The target is the addiction module toxin RelE: MTFNIDFDERAFKEWKNLDKTIRDQFKKKLRKLQHNPYTGATRLHGDLAGCFKIKLRASGFRLIYKVIDEEIVIWGIAVGKRERSNVYNIASERMR

The starting binder is a nanobody (VHH): QVQLVESGGGLVQPGGSLRLSCAASGFLFEFINMNWVRQPPGKGLEWVSGIDFYRGTTTYADSVEGRFTIIRDNDKKMVYLQMTSLKTEDTAVYYCARYFQWGSLKGIKHEGQGTQVTVSS

Computed backbone of the complex, before any changes:
Amino acid sequence: MTFNIDFDERAFKEWKNLDKTIRDQFKKKLRKLQHNPYTGATRLHGDLAGCFKIKLRASGFRLIYKVIDEEIVIWGIAVGKRERSNVYNIASERMR
Amino acid sequence: QVQLVESGGGLVQPGGSLRLSCAASGFLFEFINMNWVRQPPGKGLEWVSGIDFYRGTTTYADSVEGRFTIIRDNDKKMVYLQMTSLKTEDTAVYYCARYFQWGSLKGIKHEGQGTQVTVSS
Repeated sequence: MTFNIDFDERAFKEWKNLDKTIRDQFKKKLRKLQHNPYTGATRLHGDLAGCFKIKLRASGFRLIYKVIDEEIVIWGIAVGKRERSNVYNIASERMR
Repeated sequence: QVQLVESGGGLVQPGGSLRLSCAASGFLFEFINMNWVRQPPGKGLEWVSGIDFYRGTTTYADSVEGRFTIIRDNDKKMVYLQMTSLKTEDTAVYYCARYFQWGSLKGIKHEGQGTQVTVSS
């Protein structure tokens, strides 16, 4: 079973603004998650309990997502950096 | 904003052919399974065909297998349905749609206005 990858509309705007190299790095990680989005996934806590992240260590970018099992979708909530865009706060606001 | 725009429908005689097109925007097309569904007059939606994004595997309803071909073009963000040997029972509004398990109507999500196909003598 392979999960679809889709985004909150605001997160898709952030995705389109990424450099191609950063998008390609995220795509590589997403392809691995699609077969089992829970195995090896990094869970978030607090306001983002039930959400997960993909982190690109060299660039500092994060993709915050949730898994919608009944739709078979990995749902991107926010894309950005911790320090400059404060991606965790942005994702928390979108989850309210 | 997600948009799915269907086109290519029309009036055709039994045995005829049509090619439907679906232009997609506003989402990460290359990671989404795509499908055609149809709504015959006075009836609910029925699934027609699907194409998976990962390996491009195609699936078809029994009623159309061997007559219809689903094709996707990730570069152009397009899905096509090549229909041949059309029958009167193929008359319907056709929609492209995201998020289906193959052969399943669970989670049908169509966002376009559809394109009318009418097969009559």

The site on RelE centres on the strand from Asn4 to Phe7, with Thr2 and Phe3 in the loop leading into it. Helices contribute Glu9, Phe12, Trp15 and a face made of Lys27, Leu30, Arg31, Gln34 and His35, while Glu71, Ile72, Val73 and Trp75 complete the surface. Residues are numbered sequentially along each chain, without an antibody numbering scheme.

In the starting complex, the binder's Phe31 and Asn33 lie along the target strand, and its Arg98 and Tyr99 meet the target's Asp6. Binder Leu28 rests on target Phe7 and Trp15, and binder Phe53 and Tyr54 sit by target Thr2. All structures here are generated by a model, and the effects on binding are computed from them rather than measured. Each mutant is built on and compared with the template, meaning the best design so far.

The first mutant combines Leu28 to Trp with Phe53 to Ser, and predicted binding is improved. The larger Trp28 keeps the target's Phe7 and Trp15 and also reaches Ile5, Lys27 and Leu30. Ser53 trades aromatic packing for hydrogen bonds to target Gln34 and, through its backbone, Arg31. Nearby, the binder's Asn33 and Asp52 gain hydrogen bonds at the start of the target chain, perhaps because a bulky ring has gone. Neither replacement can be credited alone, and both enter the template.

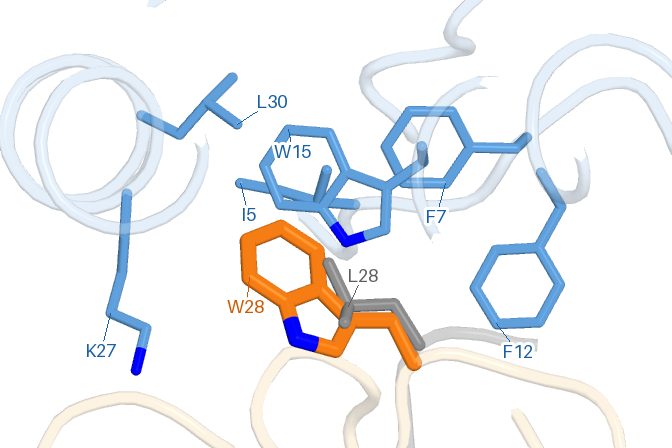
Leu28 to Trp, with the old side chain gray, the new one orange and target residues blue, including Phe7, Trp15 and Lys27. Throughout, dashed lines are the polar contacts of just the one model drawn; only those that persist from model to model count as bonds in the text.

Phe100 to Pro makes the nanobody less likely to bind, by the model. Neither residue has a lasting contact with RelE, so the contacts do not explain this. Proline restricts the backbone and might distort the loop carrying the binder's Tyr99. Phe100 stays.

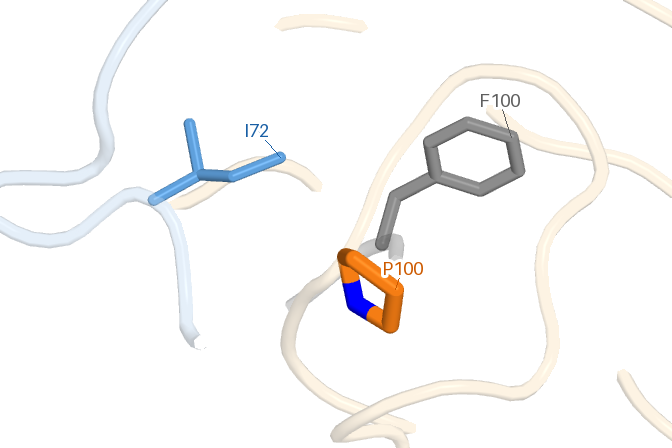
Phe100 to Pro, shown with target Ile72.

With Tyr54 to Ser, predicted binding is improved. The tyrosine lies against the target's Thr2, Arg31 and His35, whereas serine still touches Thr2 and forms a hydrogen bond to His35. A short, well-placed polar group seems to make up for the lost packing. Ser54 joins Trp28 and Ser53 in the template.

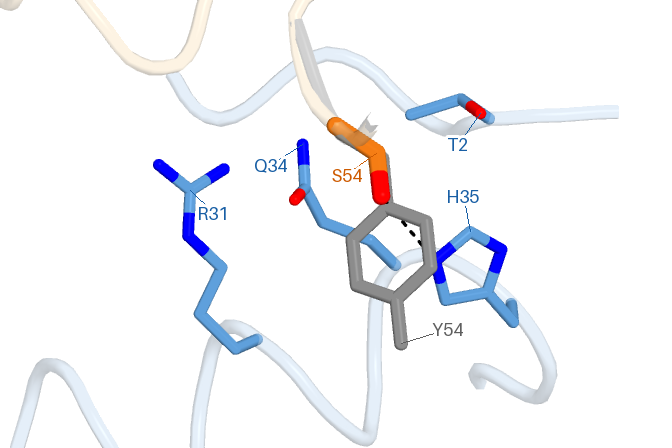
Tyr54 to Ser among target Thr2, Arg31, Gln34 and His35.

Ser53 to Thr reduces predicted binding. Threonine still bonds to target Gln34, but the backbone hydrogen bond to Arg31 disappears. Binder Ser54 also loses its bond to His35, and binder Phe31 comes away from Leu30. The extra methyl group probably crowds the approach to the target helix, and serine is retained.

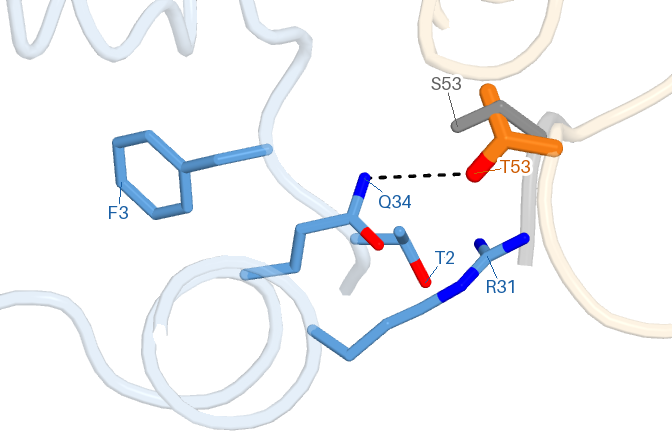
Ser53 to Thr beside target Thr2, Phe3, Arg31 and Gln34.

Ile32 to Val leaves predicted binding essentially unchanged. Isoleucine rests against the target's Asp6, while the shorter valine only grazes Asn4 and Ile5. That packing appears to contribute little. The template keeps Ile32.

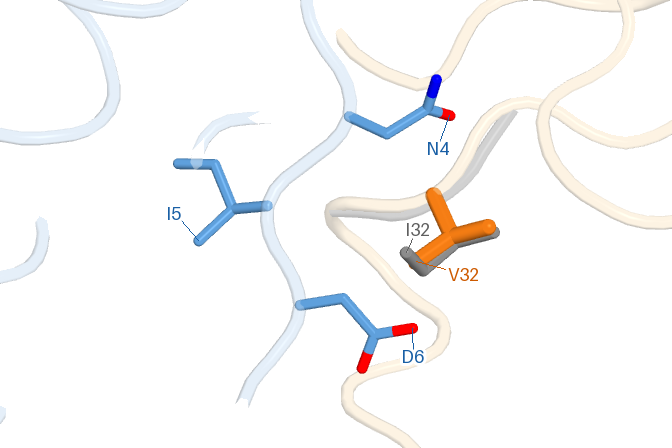
Ile32 to Val along target Asn4, Ile5 and Asp6.

A mutant carrying Phe31 to Asn and Gln101 to Ala is far less likely to bind, by the model. In the template, Phe31 pairs its backbone with target Ile5 and nestles among Ile5, Lys27, Leu30, Arg31 and Gln34, while Gln101 touches target Ile72. The mutant cannot be placed reliably on RelE, so its contacts are unknown. Losing the ring between strand and helix is a plausible cause, although the replacements are not separated. Neither is kept.

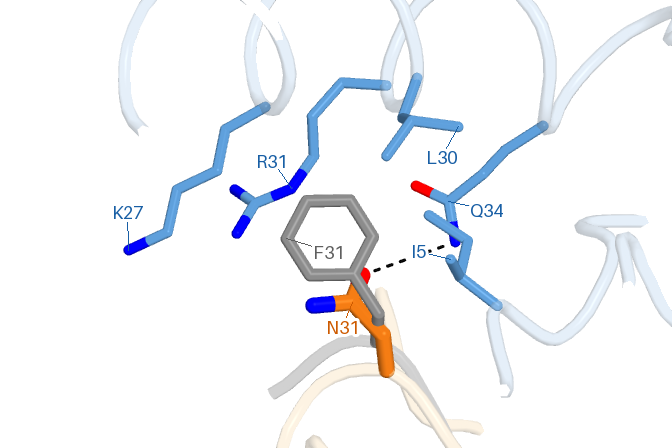
Phe31 to Asn, with target Ile5, Lys27, Leu30, Arg31 and Gln34.

Predicted binding is reduced by Ser53 to Gln. The longer side chain bonds to the backbone of target Phe3 in place of Arg31 and Gln34. The binder's Asn33 loses hydrogen bonds to Thr2 and Asn4, and its Phe31 loses touch with Leu30. Polarity alone seems insufficient if the side chain is too long, and Ser53 remains.

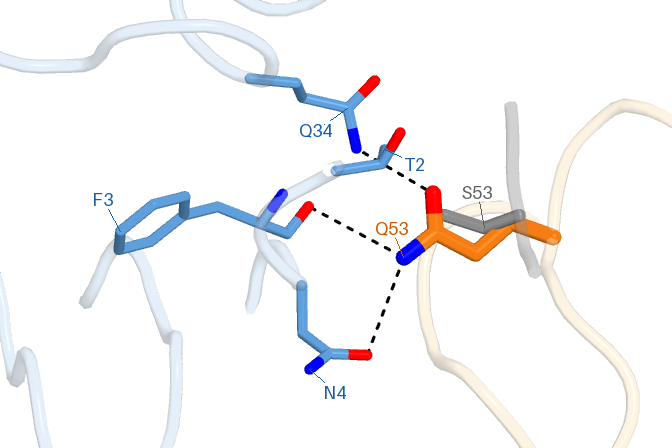
Ser53 to Gln near target Thr2, Phe3, Asn4 and Gln34.

Pairing Phe27 to Glu with Tyr99 to Thr greatly reduces predicted binding. The binder's Phe27 only brushes target Asp6 and Phe12, and glutamate finds no stable partner. Tyr99 covers target Asn4, Asp6 and Val73 and hydrogen bonds to Asp6, whereas threonine scarcely reaches Glu71. The nanobody shifts on the site, and its Trp28 leaves target Lys27. The contacts suggest that the tyrosine is the greater loss, without isolating it. Both replacements are dropped.

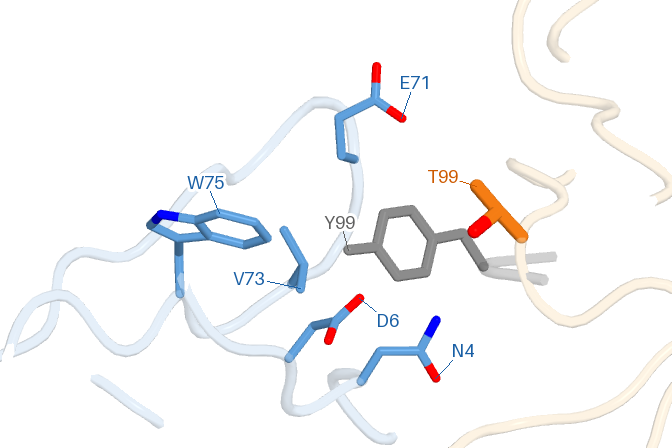
Tyr99 to Thr, with target Asn4, Asp6, Glu71, Val73 and Trp75.

Phe31 to Tyr gives a mutant that the model finds much less likely to bind. The backbone pairing with target Ile5 survives and a hydrogen bond to Arg31 appears, but the ring no longer lies against Lys27 and Leu30. Binder Glu30 loses its salt bridge to target Lys27, while binder Lys106 picks up a contact with target Glu70. The added hydroxyl probably sits poorly in a pocket lined by hydrophobic residues and the carbon stems of lysine and arginine. The template keeps Phe31.

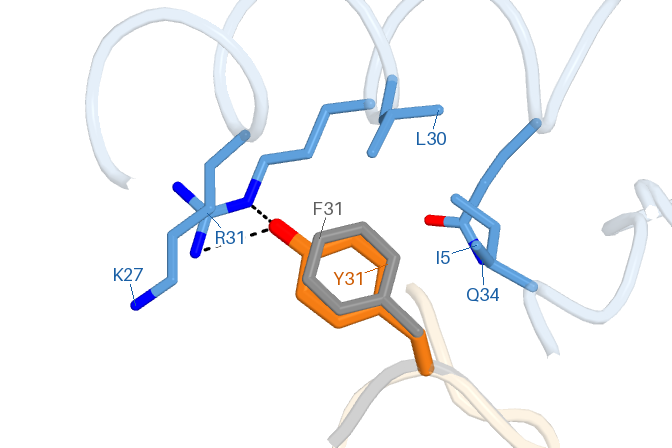
Phe31 to Tyr among target Ile5, Lys27, Leu30, Arg31 and Gln34.

Trp28 to Leu together with Ser54 to Phe makes the nanobody more likely to bind, by the model. Leu28 returns to the smaller footprint on target Phe7 and Trp15. Phe54 gives up the hydrogen bond to His35 but lays its ring against Thr2, Arg31 and His35. Binder Glu30 also gains packing with target Lys27 and a backbone hydrogen bond to Arg31. An aromatic ring can suit the flat groups of arginine and histidine, though the gain belongs to the pair. The template now carries Leu28, Ser53 and Phe54.

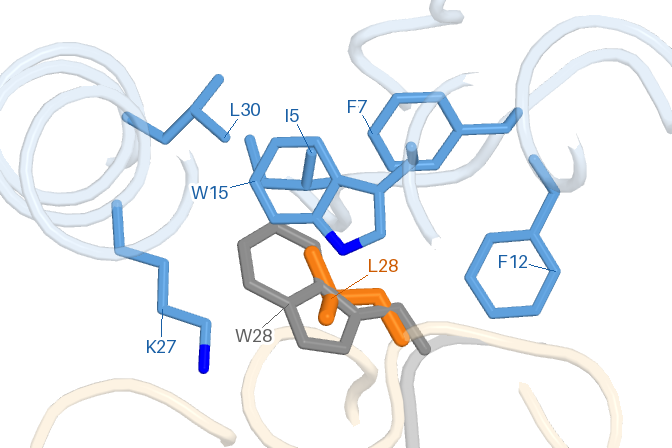
Trp28 to Leu, with target residues including Ile5, Phe7, Trp15 and Lys27.

With Asn33 to Tyr and Asp52 to Tyr, predicted binding is sharply reduced. The original short side chains form a hydrogen-bond network with target Thr2 and Asn4. Tyr33 retains only its backbone bond to Asn4, and Tyr52 makes no lasting contact. Binder Glu30 and Ser53 lose their backbone bonds to target Arg31, and Phe54 leaves Thr2. New contacts from binder Leu28 to Phe12 and from Phe31 to Gln34 do not compensate. The rings are probably too bulky for this polar corner, and neither is kept.

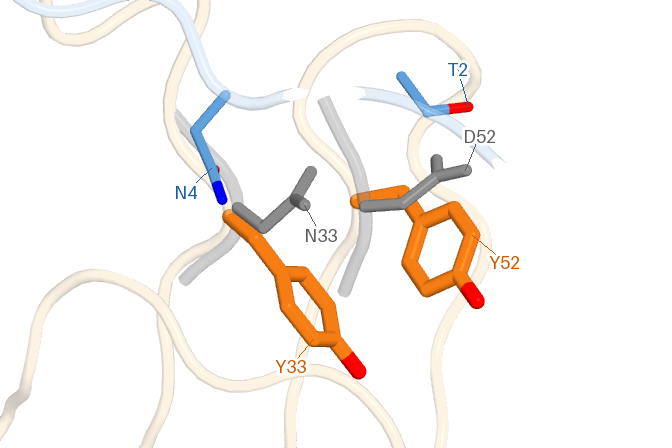
Asn33 to Tyr and Asp52 to Tyr beside target Thr2 and Asn4.

Tyr99 to Phe strongly reduces predicted binding. The ring still covers the target's Asn4, Asp6 and Val73, and the only contact lost is the hydrogen bond to Asp6. Because the residues differ by just a hydroxyl, this is good evidence that the model values a donor to that carboxylate. Tyr99 stays.

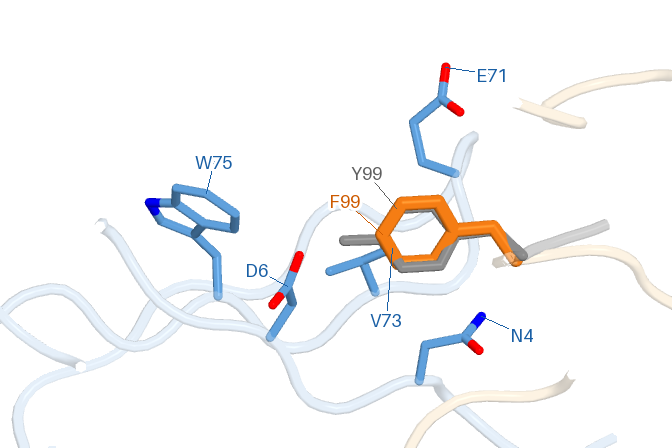
Tyr99 to Phe, with target residues including Asn4, Asp6 and Val73.

The mutant with Ser53 to Ala and Phe54 to Tyr is less likely to bind, by the model. Ala53 keeps the backbone bond to target Arg31 but has no hydroxyl for Gln34. Tyr54 packs as phenylalanine does and adds a bond to His35. Meanwhile, binder Asn33 and Asp52 lose their hydrogen bonds to Thr2, and Asn33 no longer packs against Asn4. This loosened network may outweigh the new bond. The template is unchanged.

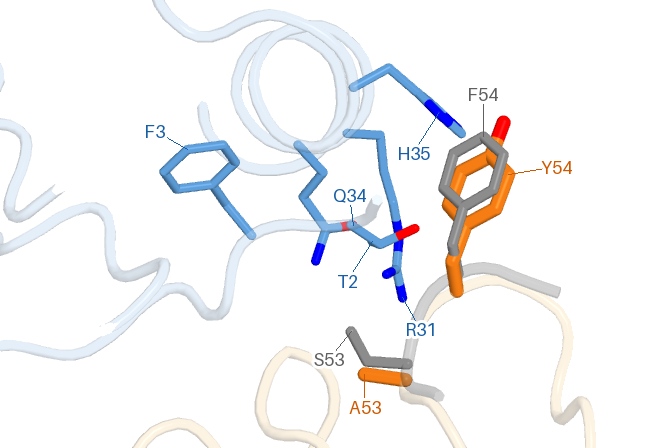
Ser53 to Ala and Phe54 to Tyr, with target Thr2, Phe3, Arg31, Gln34 and His35.

Combining Asn33 to Gly with Ser53 to Ala reduces predicted binding. The positions keep only their backbone hydrogen bonds, to target Asn4 and Arg31 respectively, and binder Asp52 loses its bond to Thr2. The polar side chains appear to add something the backbone cannot supply, though their separate shares are unknown. Both replacements are set aside.

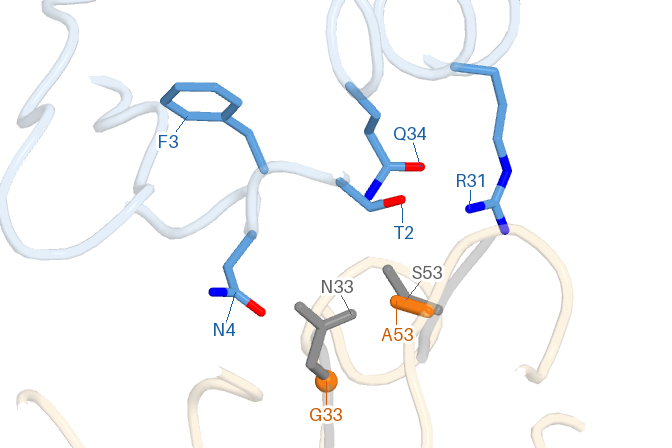
Asn33 to Gly and Ser53 to Ala, with target Thr2, Phe3, Asn4, Arg31 and Gln34.

After Leu28 to Asn, the model rates the nanobody less likely to bind. Asparagine still touches target Phe7 but exchanges Trp15 for Phe12. It is close to leucine in size, so the likely difficulty is placing a polar amide against an aromatic patch. Leu28 is retained.

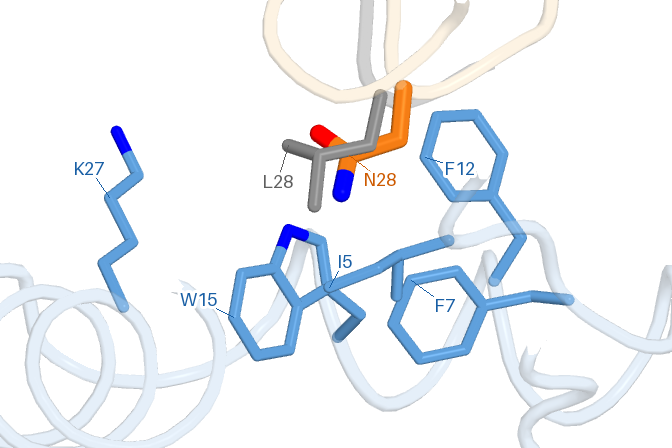
Leu28 to Asn near target residues including Phe7, Phe12 and Trp15.

Predicted binding is greatly reduced by Asp52 to Ser. Aspartate touches and hydrogen bonds to target Thr2, while serine holds no steady contact. Binder Asn33 also loses a hydrogen bond to Asn4, which suggests that Asp52 both grips the target and helps to position its neighbour. It remains in the template.

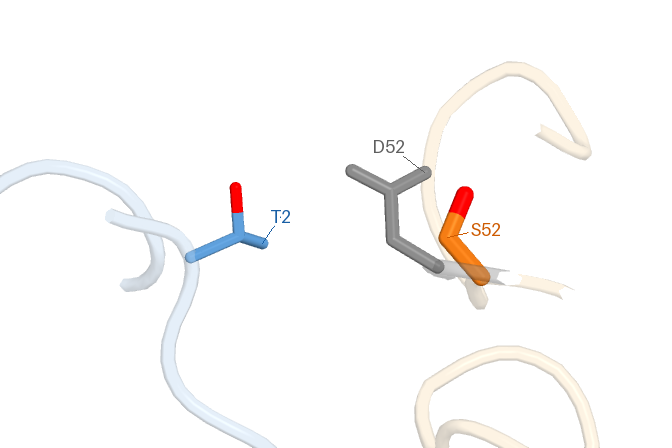
Asp52 to Ser beside target Thr2.

Phe31 to Tyr with Phe54 to Ser reduces predicted binding. This time Tyr31 keeps the packing of phenylalanine and bonds to the backbone of target Lys27. Ser54 bonds to His35 but gives up the ring's contacts with Thr2, Arg31 and His35, and binder Glu30 stops packing against Lys27. Either replacement could contribute, since Tyr31 alone fares poorly in an earlier template. Neither is carried forward.

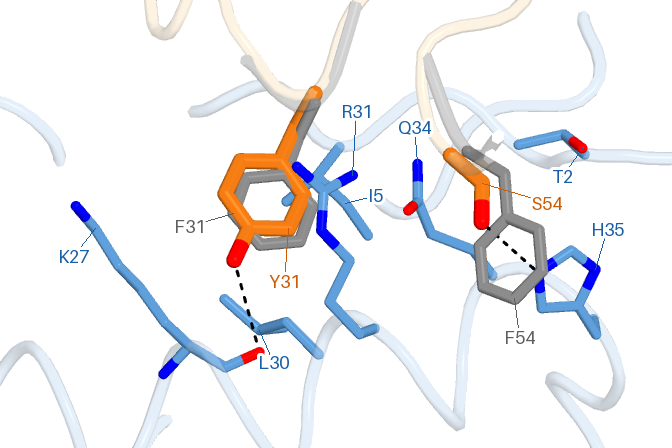
Phe31 to Tyr and Phe54 to Ser, with target residues including Thr2, Ile5, Lys27, Arg31 and His35.

Ser53 to Ile and Gly107 to Pro together leave the nanobody far less likely to bind, by the model. Ile53 only skims target Thr2, Phe3, Asn4 and Gln34, without serine's hydrogen bonds. Binder Glu30 loses its packing with Lys27 and its backbone bond to Arg31, and Asn33 loses its bond to Thr2, although binder Lys106 gains a salt bridge to Glu71. Crowding at position 53 would fit the other bulky residues tried there. Position 107 has no lasting target contact with either residue, but proline could also strain its loop. Both are discarded.

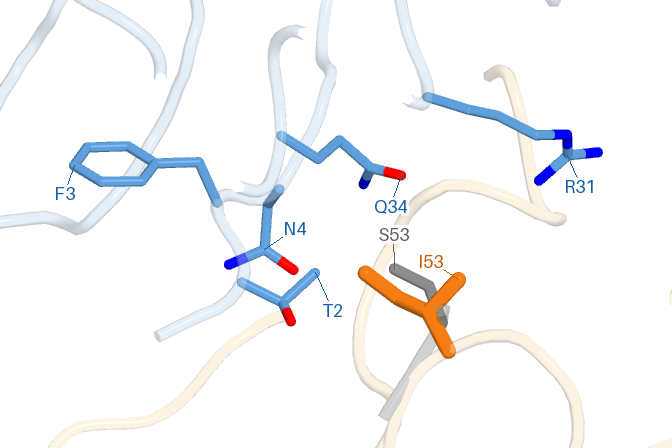
Ser53 to Ile among target Thr2, Phe3, Asn4, Arg31 and Gln34.

The best design of the series is the final template: QVQLVESGGGLVQPGGSLRLSCAASGFLFEFINMNWVRQPPGKGLEWVSGIDSFRGTTTYADSVEGRFTIIRDNDKKMVYLQMTSLKTEDTAVYYCARYFQWGSLKGIKHEGQGTQVTVSS

It differs from the start by Phe53 to Ser and Tyr54 to Phe. Its predicted binding is greatly improved over the starting design, and its interface is modelled with confidence.

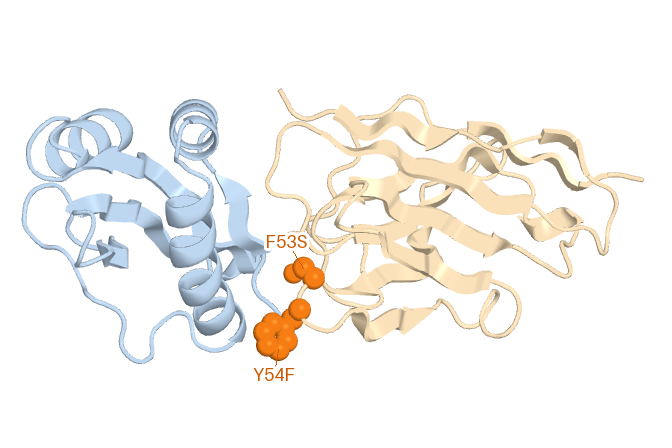
The whole final complex, with RelE pale blue, the nanobody pale orange and the side chains that differ from the start as orange spheres.

Against this face of RelE, the predictions favor a binder that holds the first strand and the neighbouring helix together. Binder position 31 is best as phenylalanine, pairing its backbone with target Ile5 and placing a nonpolar ring against the helix. Position 99 is best as tyrosine, with its hydroxyl on target Asp6 beside the salt bridge from binder Arg98. Position 28 suits a hydrophobic side chain against target Phe7 and Trp15, while binder Glu30 complements the charges of target Lys27 and Arg31.

Around target Thr2, Asn4 and Gln34, the predictions favor the short polar side chains of binder Asn33, Asp52 and Ser53. Position 54 is more flexible: serine and phenylalanine each appear in an improved mutant, with phenylalanine in the best. Position 32 accepts isoleucine or valine. The changes to avoid, by the model, are a residue larger than serine at 53, bulky rings or shortened side chains in the network at 33 and 52, added polarity at 28 or 31, loss of the hydroxyl at 99, and proline at 100.